The starting design was a 93-residue minibinder that laid its second helix across a mostly helical surface of its target, an AAA family ATPase from Hyphomicrobiales.

Target sequence: MSPPSPPRSPPLVILLVGLPGAGKTTLARALAPRIDAVVLNRDDIRDAIFPEAFLDYSAAQNEVGTDALLGVLTYLLRHKQPGFVIVDGKPFSRKAEIAVVKALAETHAADLLVLHCVAPPEIIEGRLRHGLADPRNVRAQRDPEKAARIGRVFEAIDVPHAVIDTTVPMPDMLARCIAAIEAVRAGRSGGKG

Starting binder sequence: GRREELEEFIKLMKNYAKAIAAYAAAYKALDDNDDDDEFDDLEDALEKAQGDMRLALALLQKSQHENADNPDVPALAGSVDRLVALHRSVVYQ

Backbone model:
């Protein structure tokens, strides 16, 4: 006989923060099936909504992608209440950007977990240079020079977050993420009134 | 009390209006720019201004949600709709 199921937790938004090349998307791809998460990736959304002939990787197109990501996130939290939503596909390097996601989660009674993906600068540089074999990364300026510029303006993360070292084996990364998820869930002690 | 809730809501509306204006100014600076050396800085400024505008809206919408029981807040829904329309007009010119 199985024990009774625990009370259903509210949706958890898992926001991946970090430089280009810090390992966010690789982590998202591994974590999502483990927890049955919906993944919203800003770059994938931008690439899907602009016709290829006009896709230019400009700040303006990136921001249309961000608006679409936030619209889908809002819709899911309001109308579907998925167990987990992973948000990825941009660095989220500014406090205001994280604060938008936090405010959306709070508005819809969802929890927020911020995962700060990190790696040493030389590892990030190597990853980005290897990725330039893909012409789309070249067009998108996904290179070490752009990452360094983002790094110079990267603001301190002023909300609770877990640091995820992306140089360790994936099972260890996933264990760290699962522990962080469980910590958020444990902070919701007691049943729903 | 309800007066304090309304005063804070109006402050959030004003902050949103200011953020919309700041975005419009950043957009114009980038659009008018002929100097390739300034492009990256102006593009960064525009991205920041848009993020600030998104945050101001999200905070306003959060307050609107949290204060739905204060009748003075829903009474301002038309003003919020006008600000959202202005926001869209500066983004989608």
């Amino acid at each position: 006989m199985s024990p009774p199921s625990p009370p259903r937790s509210p949706p958890l938004v898992i926001l991946l923060v970090g430089l280009p090349g810090a390992g966010k998307t690789t982590l998202a791809r591994a974590l999502a099936p483990r927890i049955d998460a919906v993944v919203l990736n800003r770059d994938d959304i931008r690439d899907a909504i602009f016709p290829e002939a006009f896709l230019d990787y400009s700040a303006a197109q990136n921001e249309v992608g961000t608006d679409a990501l936030l619209g889908v996130l809002t819709y899911l939290l309001r109308h579907k209440q998925p167990g987990f939503v992973i948000v990825d596909g941009k660095p989220f390097s500014r406090k205001a950007e994280i604060a938008v996601v936090k405010a959306l989660a709070e508005t819809h009674a969802a929890d927020l977990l911020v995962l700060h993906c990190v790696a040493p600068p030389e590892i990030i540089e190597g990853r980005l240079r290897h990725g330039l074999a893909d012409p789309r990364n070249v067009r998108a300026q996904r290179d070490p020079e752009k990452a360094a510029r983002i790094g110079r303006v990267f603001e301190a993360i002023d909300v609770p977050h877990a640091v995820i070292d992306t140089t360790v084996p994936m099972p260890d990364m996933l264990a760290r993420c699962i522990a962080a998820i469980e910590a958020v869930r444990a902070g919701r002690s007691g049943g729903k009134g | 009390g309800r007066r304090e809730e309304l005063e804070e809501f109006i402050k959030l509306m004003k902050n949103y209006a200011k953020a919309i204006a700041a975005y419009a100014a950043a957009y114009k600076a980038l659009d008018d720019n002929d100097d390739d050396d300034e492009f990256d800085d102006l593009e960064d400024a525009l991205e920041k201004a848009q993020g600030d505008m998104r945050l101001a809206l999200a905070l306003l919408q959060k307050s609107q949600h949290e204060n739905a029981d204060n009748p003075d807040v829903p009474a301002l829904a038309g003003s919020v709709d006008r600000l959202v329309a202005l926001h869209r007009s500066v983004v989608y010119q």

At one end of the interface, binder D40 and D44 met target R149, while binder E43, E47 and K48 lay against target A59 and R94. In the middle, binder R54 paired with target E63 and D67, and binder L55 rested on target A96, A99 and V100. Binder K62 and H65 covered the far end, from target A103 to T107. All structures were computed rather than measured, and each change in binding reflects how a predictive model judged that variant's interface.

## Mutant 1: D40Y

Binder D40, which packed against target R149, was replaced by tyrosine. The mutant ranked level with the starting design, which remained the baseline. Y40 lay against the same arginine, suggesting that this contact did not require a negative charge.

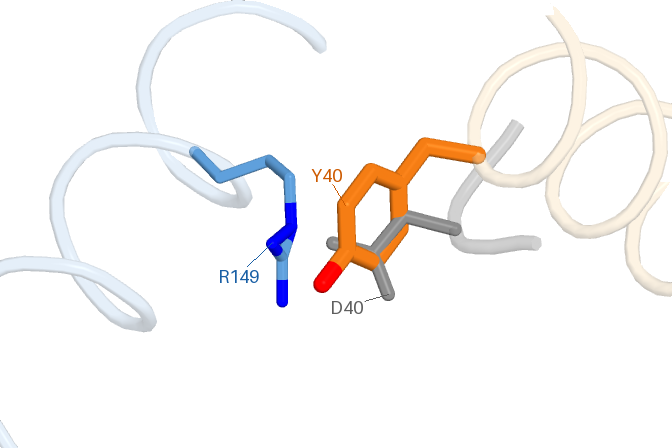
D40Y beside target R149, with the old side chain in gray, the new one in orange and target residues in blue. Dashes in these pictures mark polar contacts in a single prediction; a bond that most other predictions lack is treated as absent in the text.

## Mutant 2: E47M and K62E

Binder E47 had rested on target A59, close to the like charge of target E63. Binder K62 had lain against target A103 and formed a salt bridge with target E106. Together, the substitutions were computed to be highly unfavorable. The binder could not be placed reliably. Charge repulsion from E106 was a plausible cause, although the two effects could not be separated.

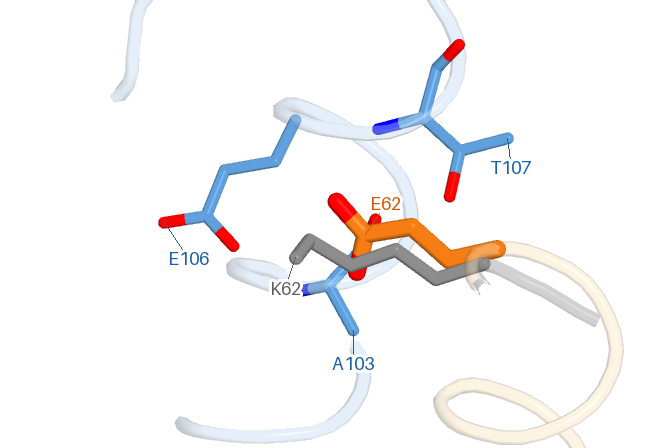
K62E near target A103, E106 and T107, with the mutant superimposed on the earlier pose.

## Mutant 3: E47T and K62E

Here threonine replaced binder E47 beside target A59, and glutamate again replaced the lysine paired with target E106. This combination ranked worse. The binder adopted another pose, in which T47 had no consistent partner and E62 formed a salt bridge with target R142. That bridge apparently did not make up for the original interface.

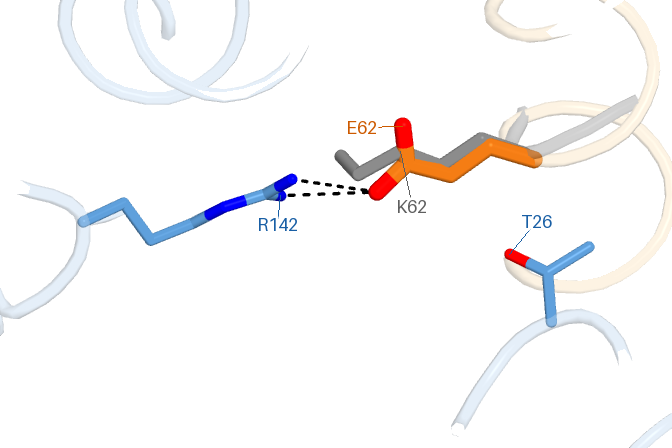
K62E near target T26 and R142, with the old binder superimposed on the new pose.

## Mutant 4: D40Y and H65V

The tyrosine substitution beside target R149 was combined with valine in place of binder H65, which had packed on target T107 and hydrogen-bonded to its backbone. The pair ranked better and became the baseline.

Y40 stayed against R149, V65 touched T107 without the hydrogen bond, and binder Y92 gained a hydrogen bond to target D67. Valine may suit the methyl group of threonine. Since D40Y alone had been neutral, H65V probably mattered, but it was never tested without the tyrosine.

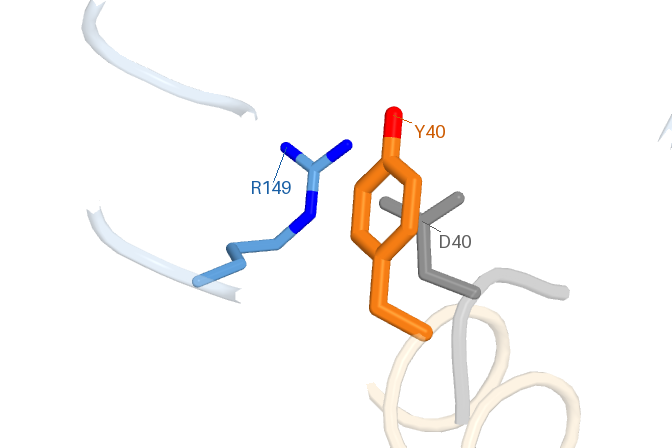
D40Y beside target R149.

## Mutant 5: L59I

Binder L59, which only grazed target A103, became isoleucine. The mutant ranked lower than the baseline. I59 made no lasting target contact, and binder K62 lost its packing on A103. Branching close to the backbone may have disturbed the local fit of the helix.

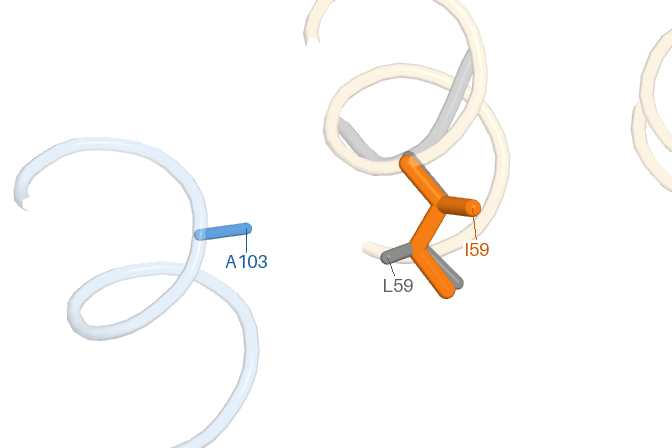
L59I near target A103.

## Mutant 6: E47K and K62E

Two binder charges were reversed: E47, now in light contact with target A59 and R94, and K62, still against target A103 and E106. The double substitution was computed to be unfavorable. In a changed pose, K47 found no regular partner and E62 merely brushed target T26 and R142. With K62E present, the effect of lysine at position 47 remained unknown.

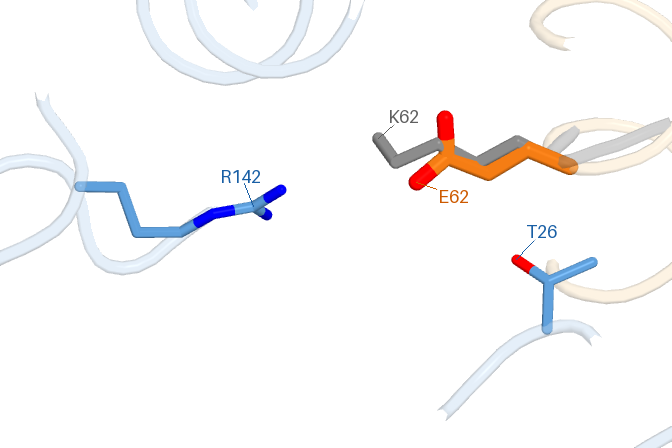
K62E near target T26 and R142, with the old binder overlaid on the new pose.

## Mutant 7: R54K

Binder R54 formed salt bridges with target E63 and D67, hydrogen-bonded to the E63 backbone and packed on target T66. With lysine in its place, the design ranked far worse.

K54 kept both bridges and the T66 contact, and binder Y92 settled against target V64, but the backbone hydrogen bond disappeared. Charge alone therefore seemed insufficient. Arginine's broad guanidinium group can donate hydrogen bonds in several directions, with a reach that lysine's single amino group cannot match.

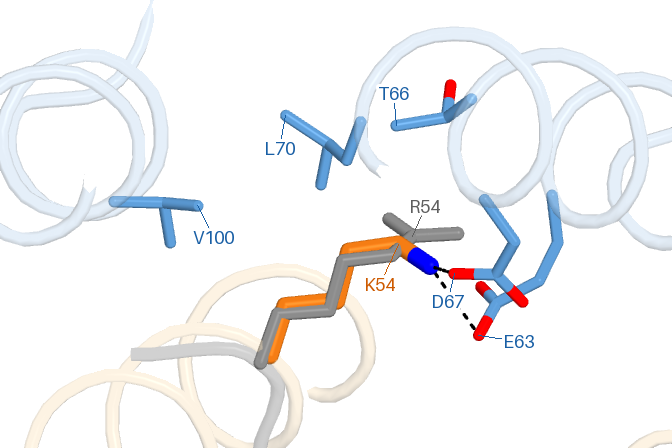
R54K among target E63, T66, D67, L70 and V100.

## Mutant 8: K62E

Binder K62, the partner of target A103 and E106, was changed to glutamate on its own. This was computed to be strongly unfavorable. The binder again shifted, pairing E62 with target R142. Repulsion from E106 probably destabilized the original pose, and this substitution could by itself account for the setbacks in the double mutants that carried it.

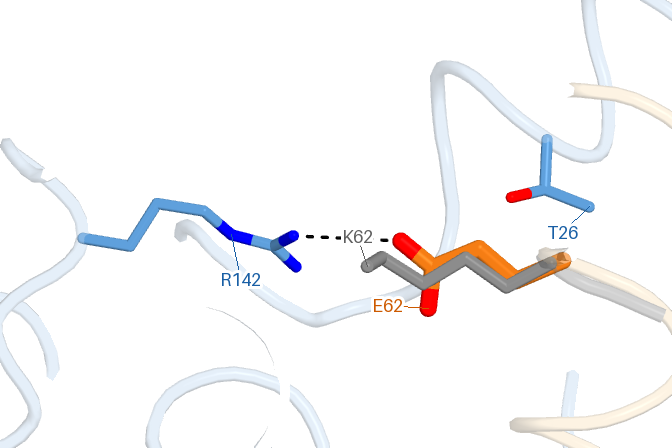
K62E near target T26 and R142, with the old binder placed in the new pose.

## Mutant 9: L59R

Arginine took the place of binder L59, on the fringe of target A103. The result ranked worse, and R59 had no persistent contact with the target. As isoleucine had also fallen short, leucine's particular shape may have supported the binder's own packing, though the interface contacts did not establish this.

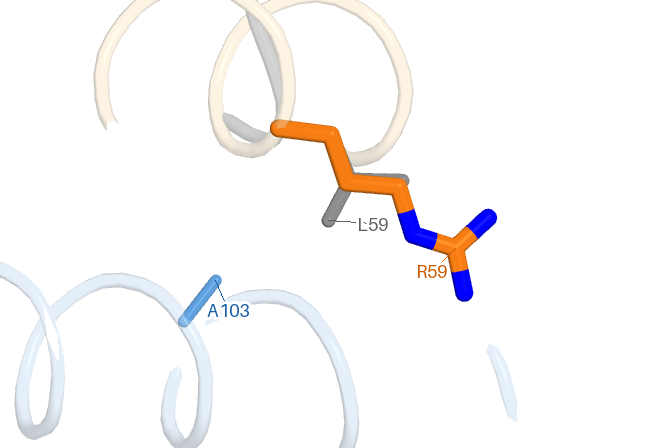
L59R near target A103.

## Mutant 10: E43D

Binder E43, which lightly touched target A59, was shortened to aspartate. The mutant ranked lower. D43 kept the same faint contact, so the interface offered no clear explanation. Aspartate's weaker tendency to form helices was one possibility.

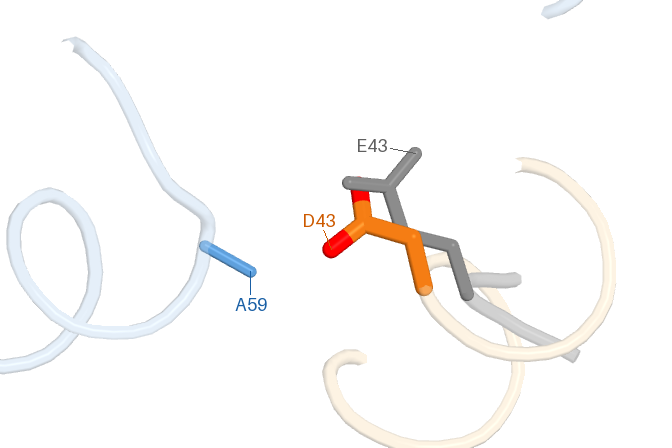
E43D beside target A59.

## Mutant 11: K48Q

Binder K48 lay against R94, in a loop of the target. Its replacement by glutamine was computed to be unfavorable. Q48 only skimmed target R94, A96 and E155, and binder Y92 lost its hydrogen bond to target D67. Lysine's long hydrocarbon stem may have provided packing that outweighed the proximity of two positive charges.

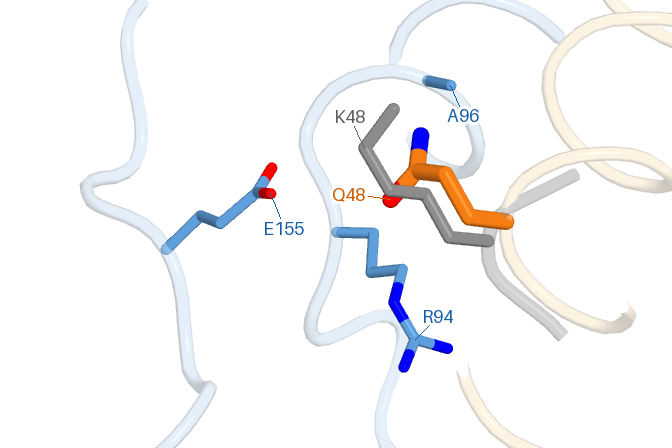
K48Q among target R94, A96 and E155.

## Mutant 12: E47L

Leucine replaced binder E47, which had only marginal contact with target A59 and R94. This mutant ranked higher and was carried forward as the baseline.

L47 packed on target A59 and E63, and binder D44 gained a salt bridge with target R94. Leucine probably helped by covering nonpolar surface while removing a negative charge near E63. Binder Y92 lost its hydrogen bond to target D67 here too, suggesting that this bond was dispensable.

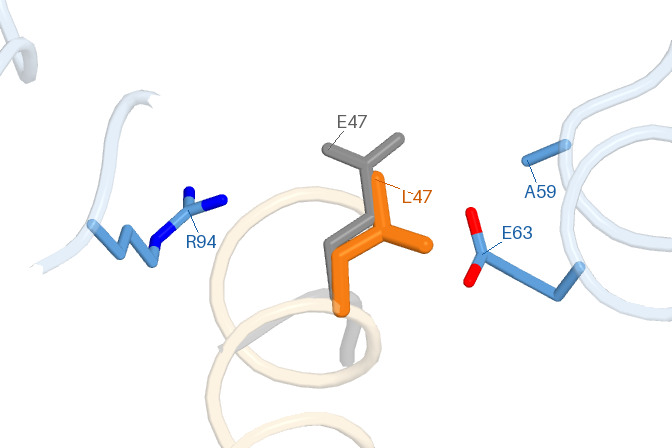
E47L among target A59, E63 and R94.

## Mutant 13: Y27K

Binder Y27, in the first helix and without stable contact with the target, became lysine. The substitution was computed to be favorable and joined the baseline. K27 likewise stayed out of the interface, so direct contacts did not explain the gain. An effect on the binder's fold or overall charge was conceivable.

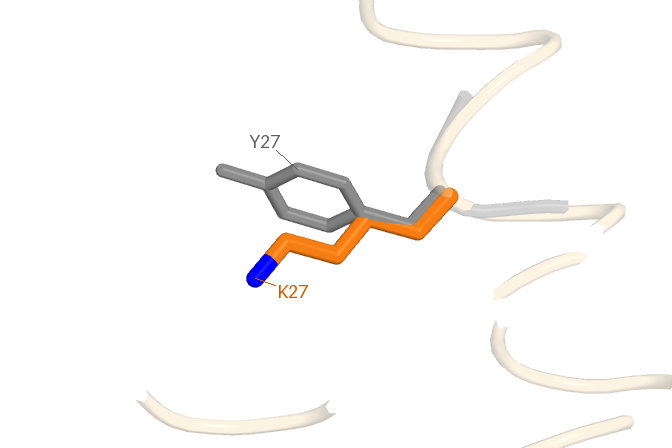
Y27K, with no target residue close enough to be drawn.

## Mutant 14: D52N

Binder D52, at the edge of target A96, was exchanged for its neutral counterpart, asparagine. The ranking hardly moved, and the baseline was retained. N52 still brushed A96, although binder K62 lost contact with target A103. The charge at position 52 appeared to matter little.

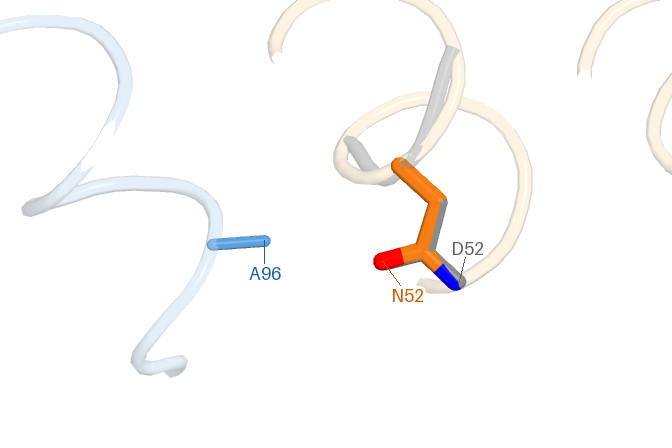
D52N beside target A96.

## Mutant 15: R54D

Aspartate replaced binder R54, which engaged target E63, T66 and D67. The mutant ranked far lower, and no reliable pose emerged. A short acidic side chain could supply neither the salt bridges nor the backbone hydrogen bond, and was probably repelled by both target carboxylates.

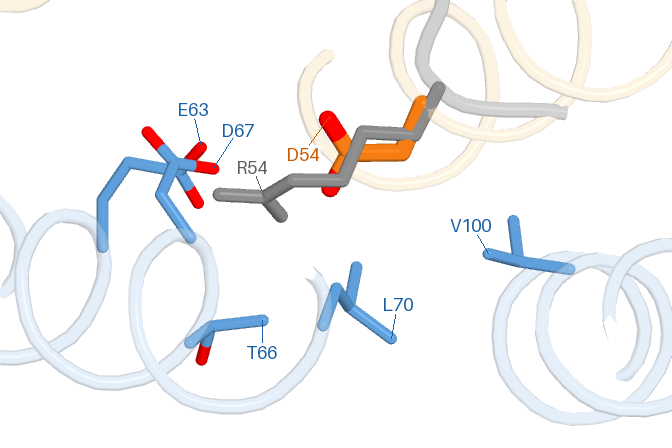
R54D among target E63, T66, D67, L70 and V100.

## Mutant 16: A58W

Binder A58, in slight contact with target V100 and A103, was enlarged to tryptophan. The design ranked much worse, and the prediction gave no dependable placement. The bulky indole ring probably exceeded the space between the binder and target helices.

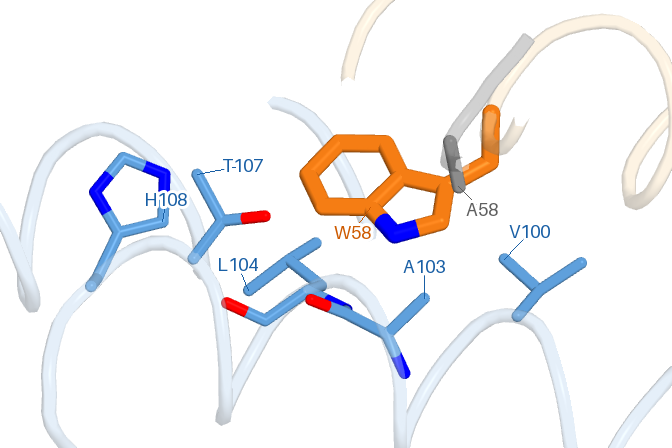
A58W near target V100, A103, L104, T107 and H108.

## Mutant 17: A58V

The same binder alanine, bordering target V100 and A103, was changed to valine. It ranked about the same as the baseline and was not adopted. V58 packed on target A103 and L104, so there seemed to be room for modest growth, but the added contact brought no predicted advantage.

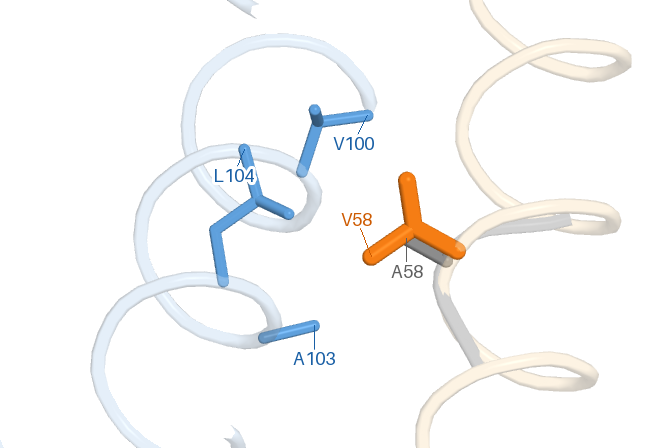
A58V near target V100, A103 and L104.

## The final design

The best design was mutant 13, which carried Y27K, D40Y, E47L and H65V. It ranked far better than the starting design, and its interface was predicted with confidence.

Final binder sequence: GRREELEEFIKLMKNYAKAIAAYAAAKKALDDNDDDDEFYDLEDALLKAQGDMRLALALLQKSQVENADNPDVPALAGSVDRLVALHRSVVYQ

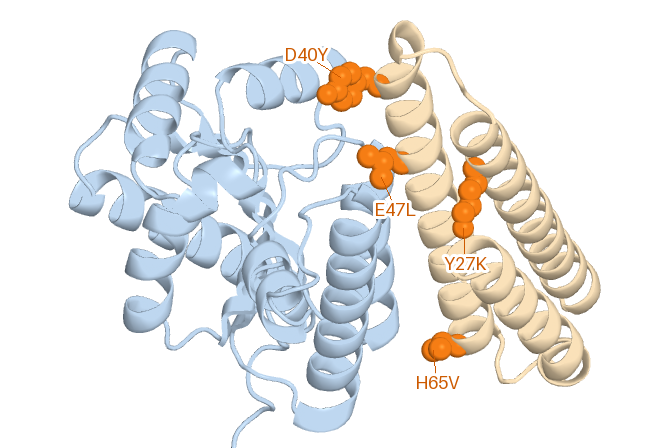
The final complex, with the target in pale blue, the binder in pale orange and side chains that differ from the start as orange spheres.

## What the target asks of a binder

The predictions favored two positively charged anchors on the binder's second helix: R54, engaging target E63 and D67 as well as the E63 backbone, and K62, paired with target E106. Between them, binder L55 covered target A96, A99 and V100, and binder Q50 lay against target E63, although neither was varied.

Around these anchors, the preferred binder had leucine at 47 against target E63, lysine at 48 against target R94, glutamate at 43 against target A59, and leucine at 59. Valine at 65, on target T107, was favored in combination with tyrosine at 40, on target R149. Lysine at 27 helped for reasons that remained unclear, while position 58 needed to stay small, accepting alanine or valine.

The changes most strongly disfavored were an acidic residue at either anchor, lysine in place of arginine at 54, and tryptophan at 58. Even conservative substitutions at binder positions 43 and 59 weakened predicted binding, so a light contact was no guarantee that a position was free to vary.